Engineer: The target is small ribosomal subunit protein bS18 from Petrotoga mobilis, with this sequence: MAYVKKERKRIKKCKLCRDNVEYIDYKDVRKLKEFMNDKGKILPKRINGNCAKHQRMVRTAIQRARKMMLVPYVNE

The binder is a nanobody that starts as: QLQLVESGGGLVQAGGSLRLSCTASGSGYSMGWFRQGPGKEREFVAYISSSGGGTYYADSVKGRFTISRDNAKNTLYLQMNSLKSEDTAVYYCAARRPYTFGAAVWGKGTRVTVSS

Modelled complex:
Amino acid sequence: MAYVKKERKRIKKCKLCRDNVEYIDYKDVRKLKEFMNDKGKILPKRINGNCAKHQRMVRTAIQRARKMMLVPYVNE
Amino acid sequence: QLQLVESGGGLVQAGGSLRLSCTASGSGYSMGWFRQGPGKEREFVAYISSSGGGTYYADSVKGRFTISRDNAKNTLYLQMNSLKSEDTAVYYCAARRPYTFGAAVWGKGTRVTVSS
Repeated sequence: MAYVKKERKRIKKCKLCRDNVEYIDYKDVRKLKEFMNDKGKILPKRINGNCAKHQRMVRTAIQRARKMMLVPYVNE
Repeated sequence: QLQLVESGGGLVQAGGSLRLSCTASGSGYSMGWFRQGPGKEREFVAYISSSGGGTYYADSVKGRFTISRDNAKNTLYLQMNSLKSEDTAVYYCAARRPYTFGAAVWGKGTRVTVSS
């Protein structure tokens, strides 16, 4: 696969890759808060320290949690 | 303890309109509408911020449904137009304090049936 080396390089810098995180539970509110500021905004990939793959997983989980009324939207 | 009471459900023909209400026992909540159709999981319909300035809709209802609120009456509304059989569901009101994390308070639901 052409991108395996590049993703492995990014995985070494990503905390979620280091911890072998394979999914993010949208019901785990305490964990999701780590990727959000106190106004409910999803922190940028650079700030979260996530690789692109894990940042997409974080965004998906937070969007699900918003739709289930577990975490805030930005303009509440 | 916050209580939510939905009303306004009923039987309506496809293409028709219906307005749901949800009365809250307190103020200052961000609120939303959800629904659960026969044999389906509960799904998001619409959300409104505590001030009323921020609204969000599921793609399936955009342009047909309008969420609104009257903060003087602590009442949330859902105006449902151009109803389809797919809109048949129990509709639930939910509320949570702005900028907080954790489970919302849910109402008992009001049934909407859209006949063809």

Where does it sit?

Analyst: The modelled site includes the target's helical residues Val29, Lys33, Lys67 and Met68, and its loop stretches Met36 to Gly40 and Met69 to Glu76. Numbering is sequential along each chain, with no antibody scheme. Every structure and binding outcome here comes from computation rather than experiment.

Engineer: What does Ala104→Pro do to the starting nanobody?

Analyst: It is expected to enhance affinity greatly, and this variant becomes the current lead. Both side chains rest against target Met69. Elsewhere, binder Tyr99 gains contact with target Asn75 and loses a hydrogen bond to the target's Val74 backbone. Those shifts hardly explain so large a gain, but proline's ring restricts the backbone and may hold the binder's loop in a suitable shape.

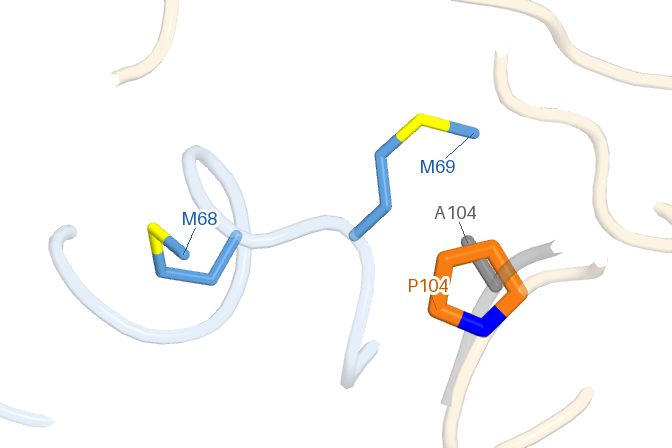
Ala104→Pro beside target Met68 and Met69, with the old side chain gray, the new one orange and target residues blue. Each close-up shows one of several predicted models, with close polar atoms joined by dashes; the text goes by what most predictions agree on, which may be fewer bonds.

Engineer: What about Gly54→Arg?

Analyst: Predicted affinity stays about the same, so the current lead keeps glycine. Gly54 has no consistent contact with the target, and arginine only grazes the target's Val74 and Asn75, apparently too lightly to matter.

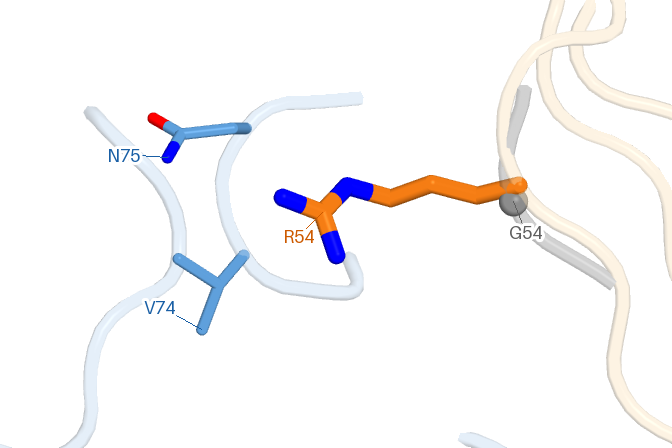
Gly54→Arg with target Val74 and Asn75.

Engineer: And Tyr56→Phe together with Pro104→Leu?

Analyst: That pair is expected to reduce affinity sharply and is dropped. In the current lead, Tyr56 lies against target Tyr73, and Pro104 against target Met69. The variant cannot be placed reliably on the target, so its contacts are unknown. Nor does it separate the loss of tyrosine's hydroxyl from the loss of proline's ring.

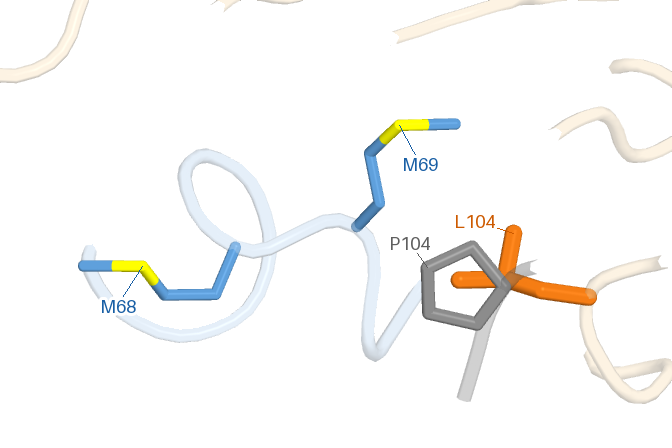
Pro104→Leu with target Met68 and Met69.

Engineer: How does Tyr56→His with Gly102→Arg compare?

Analyst: It is expected to reduce affinity, so neither substitution stays. Histidine still meets target Tyr73, and binder Arg96 adds contact with target Pro72. However, the backbone hydrogen bond between binder Gly102 and target Leu70 disappears, and Arg102 merely brushes target Met69. That lost bond is a plausible cause, though the histidine could contribute.

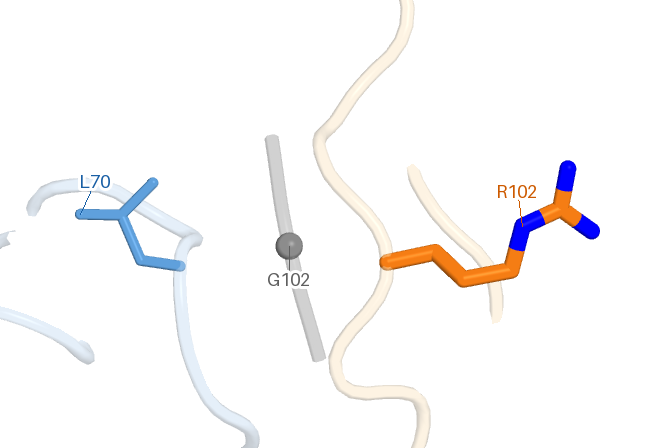
Gly102→Arg with target Leu70.

Engineer: What happens with Pro104→Tyr?

Analyst: A large reduction in affinity is expected, and proline stays. Where Pro104 sits against target Met69, tyrosine leaves the binder without a dependable modelled position. It may be too bulky here, and it also gives up proline's backbone restraint.

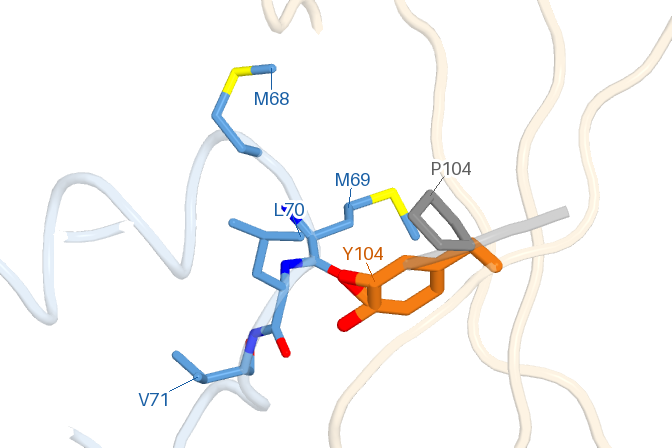
Pro104→Tyr with target Met68, Met69, Leu70 and Val71.

Engineer: And Phe101→Pro?

Analyst: This is expected to reduce affinity severely, so the current lead stands. Binder Phe101 nestles among the target's Val29, Lys33, Met36, Val71 and Pro72, a largely hydrophobic patch suited to an aromatic ring. No trustworthy arrangement emerges with proline, which probably cannot cover that patch and may distort the loop.

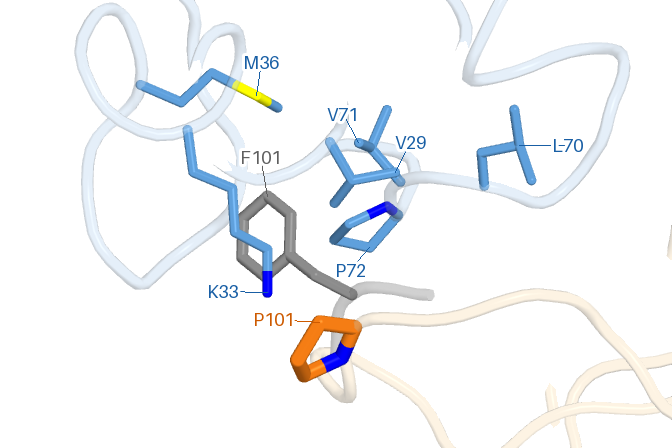
Phe101→Pro with target Val29, Lys33, Met36, Leu70, Val71 and Pro72.

Engineer: What comes of Met31→Leu plus Gly102→Leu?

Analyst: Together they are expected to reduce affinity greatly, and both are left behind. Binder residue 31 only skims target Met69 either way. Leu102 loses glycine's backbone hydrogen bond to target Leu70, and binder Phe34 and Tyr99 lose contact with target Lys67 and Asn75, respectively. Gains elsewhere, including a hydrogen bond from binder Ser30 to target Glu76, do not compensate. Glycine may let the backbones approach closely, although neither variant replacing it isolates that effect.

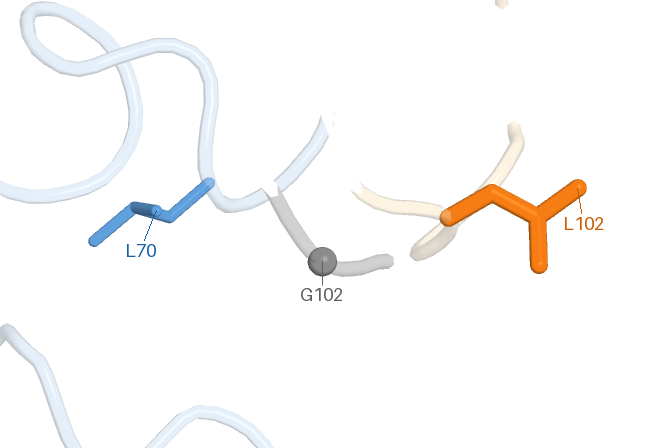
Gly102→Leu with target Leu70.

Engineer: How does Ser30→Val fare?

Analyst: Valine is expected to enhance affinity, and it joins Pro104 in the current lead. Serine makes only glancing contact with target Met69 and Glu76, whereas valine settles against Glu76. Its branched, nonpolar side chain may fit better along the glutamate's carbon atoms, outweighing the contact that binder Tyr47 loses with target Met69.

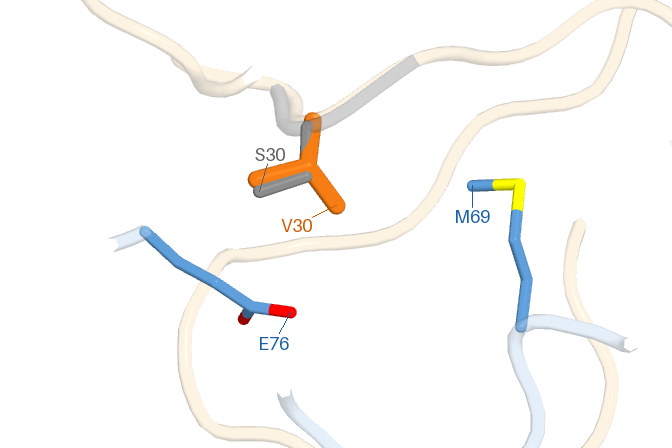
Ser30→Val with target Met69 and Glu76.

Engineer: What about Ala103→Ser?

Analyst: No real change in affinity is expected, and alanine remains. Either residue just brushes target Leu70, and the added hydroxyl finds no hydrogen-bond partner on the target.

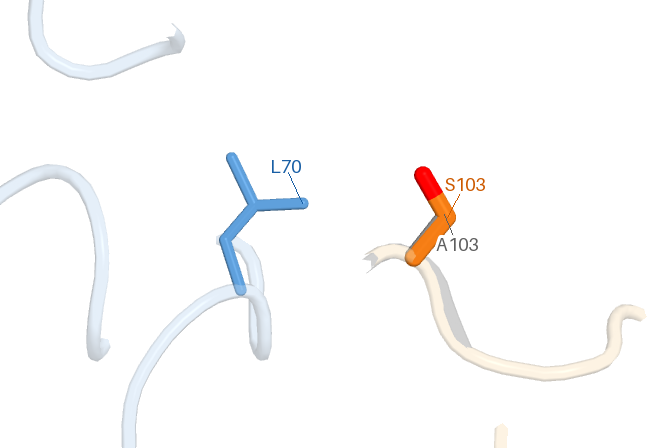
Ala103→Ser with target Leu70.

Engineer: And Tyr47→Asp?

Analyst: That substitution is expected to reduce affinity markedly and is not kept. Binder Tyr47 lies against target Tyr73 and Glu76 and hydrogen-bonds to the latter. The shorter aspartate scarcely reaches the target's Arg66, Lys67, Met69 and Tyr73, while binder Arg96 loses its hydrogen bond to the target's Val71 backbone. Losing the ring and hydroxyl probably hurts, and a negative charge may be unwelcome near target Glu76.

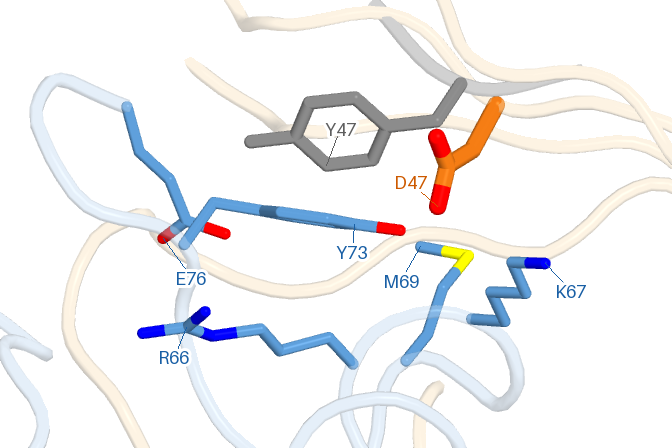
Tyr47→Asp with target Arg66, Lys67, Met69, Tyr73 and Glu76.

Engineer: What does Ser50→Arg do?

Analyst: It leaves predicted affinity essentially unchanged, so serine stays. Ser50 hardly reaches target Glu76, while arginine hydrogen-bonds to that residue's backbone, and binder Arg96 picks up target Pro72. The cost of ordering a long side chain and stripping away its water may cancel what the new bond offers.

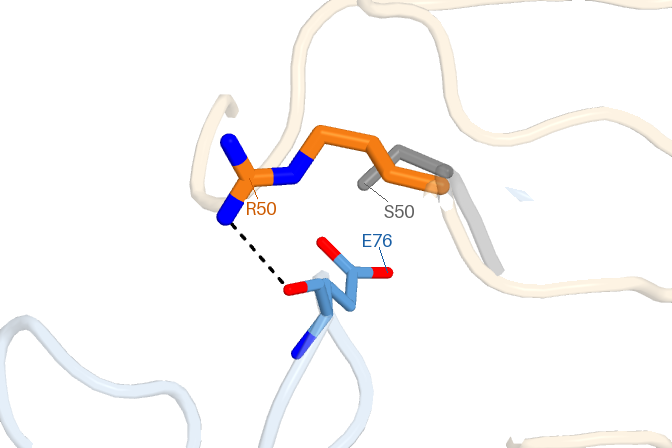
Ser50→Arg with target Glu76.

Engineer: How about Tyr99→Asn?

Analyst: Affinity is expected to hold roughly level, and the current lead keeps tyrosine. Asparagine gives up contact with target Lys39 and the side-chain hydrogen bonds to the target's Val74 and Glu76 backbone. Binder Ser49 also comes away from target Glu76. Yet Asn99 still rests against that glutamate and bonds to it through its own backbone, which suggests the aromatic side chain is dispensable here.

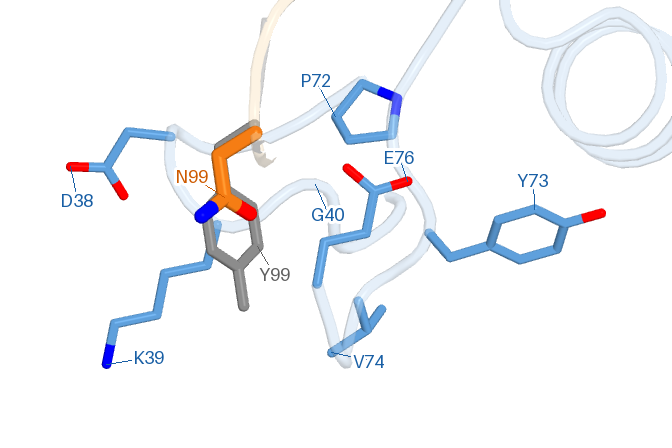
Tyr99→Asn with nearby target residues, including Lys39, Val74 and Glu76.

Engineer: What about Gly54→Arg combined with Thr100→Tyr?

Analyst: The combination is expected to enhance affinity, and both substitutions enter the current lead. Arg54 grazes target Val74 and Asn75, where glycine has no lasting contact. Binder residue 100 only skims target Leu70, Val71 and Pro72 before and after, and binder Ser49 loses contact with target Glu76. These contacts do not explain the gain. Arg54 alone makes no difference in an earlier lead, which hints at Tyr100 or a joint effect, but no variant tests Tyr100 alone.

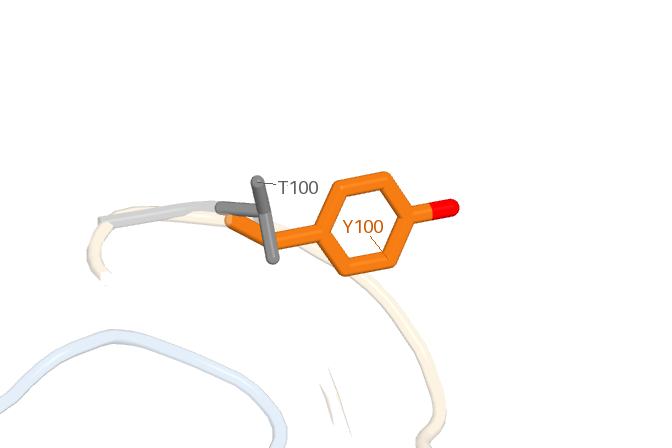
Thr100→Tyr, with no target residue near enough to be drawn.

Engineer: And Gly32→Ile?

Analyst: A steep reduction in affinity is expected, so glycine is retained. Isoleucine presses against target Met69, which glycine scarcely meets, and the binder gains contacts with target Glu76 and Pro72. However, binder Phe34 loses target Lys67. The branched side chain may crowd this area and shift the interface, so added contact need not mean a better fit.

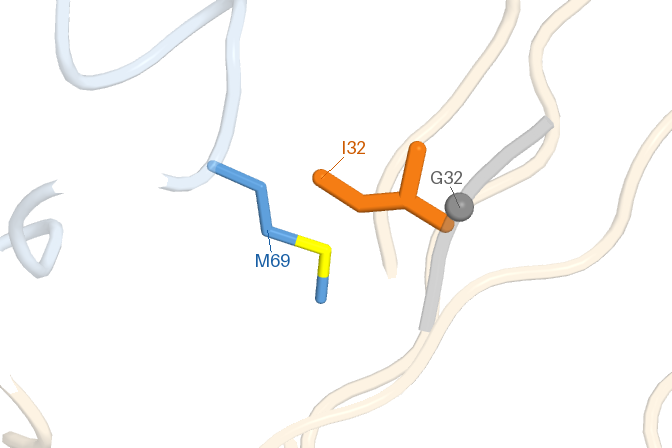
Gly32→Ile with target Met69.

Engineer: What does Pro104→Leu do by itself?

Analyst: It is expected to reduce affinity greatly, and the current lead is unchanged. Leucine still lies against target Met69, and binder Tyr47 regains contact there, but binder Phe34 parts from target Lys67. Hydrophobic contact alone seems insufficient at this position, pointing to proline's compact shape or rigidity.

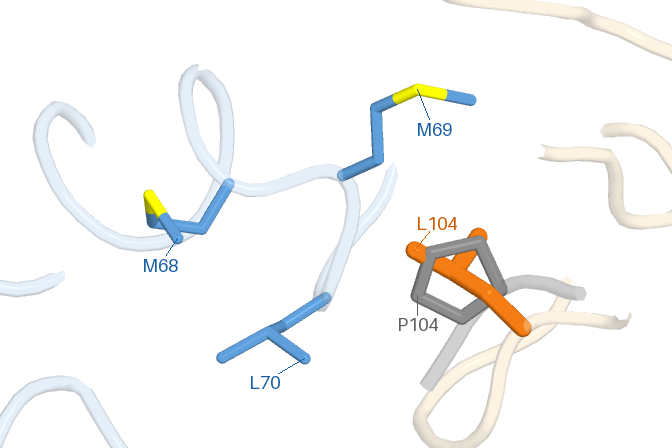
Pro104→Leu with target Met68, Met69 and Leu70.

Engineer: And Pro104→Glu?

Analyst: Glutamate is also expected to reduce affinity sharply, so proline remains. Close contact with target Met69 gives way to a light touch on it and neighboring Leu70. A flexible, charged side chain is probably a poor partner for those nonpolar residues.

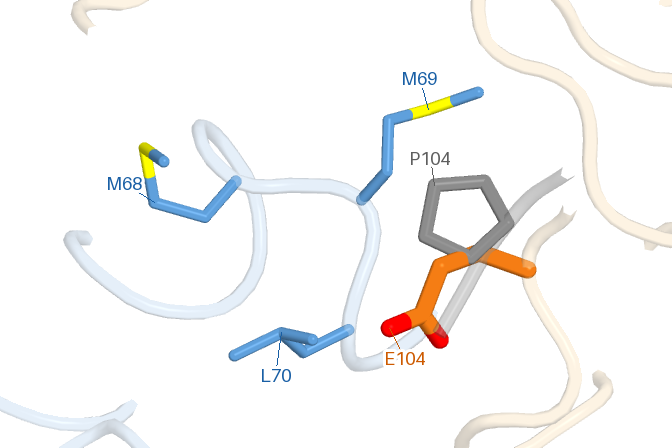
Pro104→Glu with target Met68, Met69 and Leu70.

Engineer: How does Arg96→Trp with Pro104→Phe fare?

Analyst: The pair is expected to reduce affinity severely and is not adopted. Binder Arg96 hydrogen-bonds to the target backbone at Met69 and Val71, forms a salt bridge with target Glu76 and, like Pro104, rests against target Met69. The variant has no reliable placement. Tryptophan cannot supply arginine's charge, but other replacements of Pro104 fare badly on their own, so the loss cannot be assigned to either substitution.

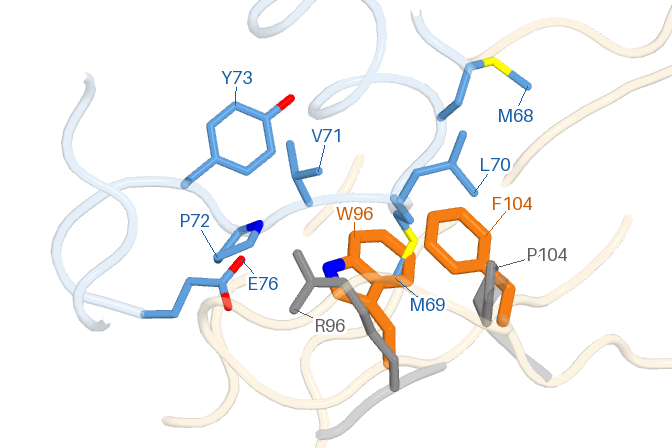
Arg96→Trp and Pro104→Phe laid onto the earlier design's pose, with target residues including Met69, Val71 and Glu76.

Engineer: Which design ranks highest overall?

Analyst: The variant carrying Ser30→Val, Gly54→Arg, Thr100→Tyr and Ala104→Pro. Together these are expected to enhance affinity greatly over the start, and the interface is modelled with confidence. Its sequence is: QLQLVESGGGLVQAGGSLRLSCTASGSGYVMGWFRQGPGKEREFVAYISSSGGRTYYADSVKGRFTISRDNAKNTLYLQMNSLKSEDTAVYYCAARRPYYFGAPVWGKGTRVTVSS

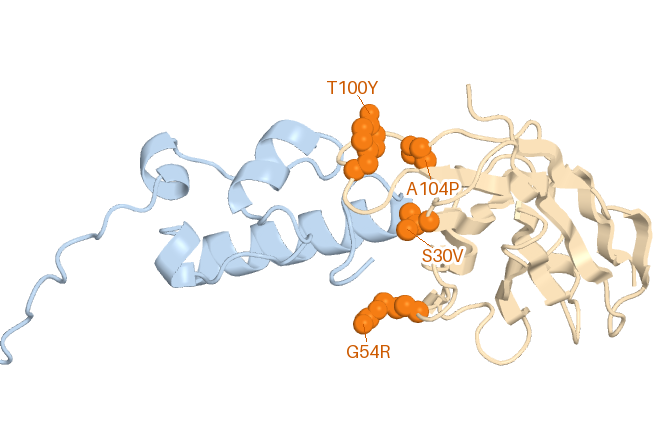
The whole final complex, with the target pale blue, the binder pale orange and side chains that differ from the start as orange spheres.

Engineer: So what does this target want from a binder?

Analyst: The predictions favor a close fit along the target's Met69 to Glu76 stretch. On the binder, that means compact, rigid Pro104 against target Met69, and positively charged Arg96 linking the target backbone with Glu76. Binder Tyr47 supplies a ring and a hydrogen bond at target Glu76, with small, nonpolar Val30 alongside. Aromatic residues cover much of the rest: binder Phe101 on the hydrophobic patch, Phe34 and Phe44 at target Lys67, and Tyr56 at target Tyr73.

They also favor glycine at binder position 32 and probably at 102, whose backbone bonds to target Leu70. Binder Arg54 and Tyr100 are favored as a pair for unclear reasons, while positions 50, 99 and 103 tolerate the substitutions tried without benefit. The binder changes they disfavor are larger or charged residues at 104, proline at 101, aspartate at 47, and added bulk at 32 or, less certainly, 102.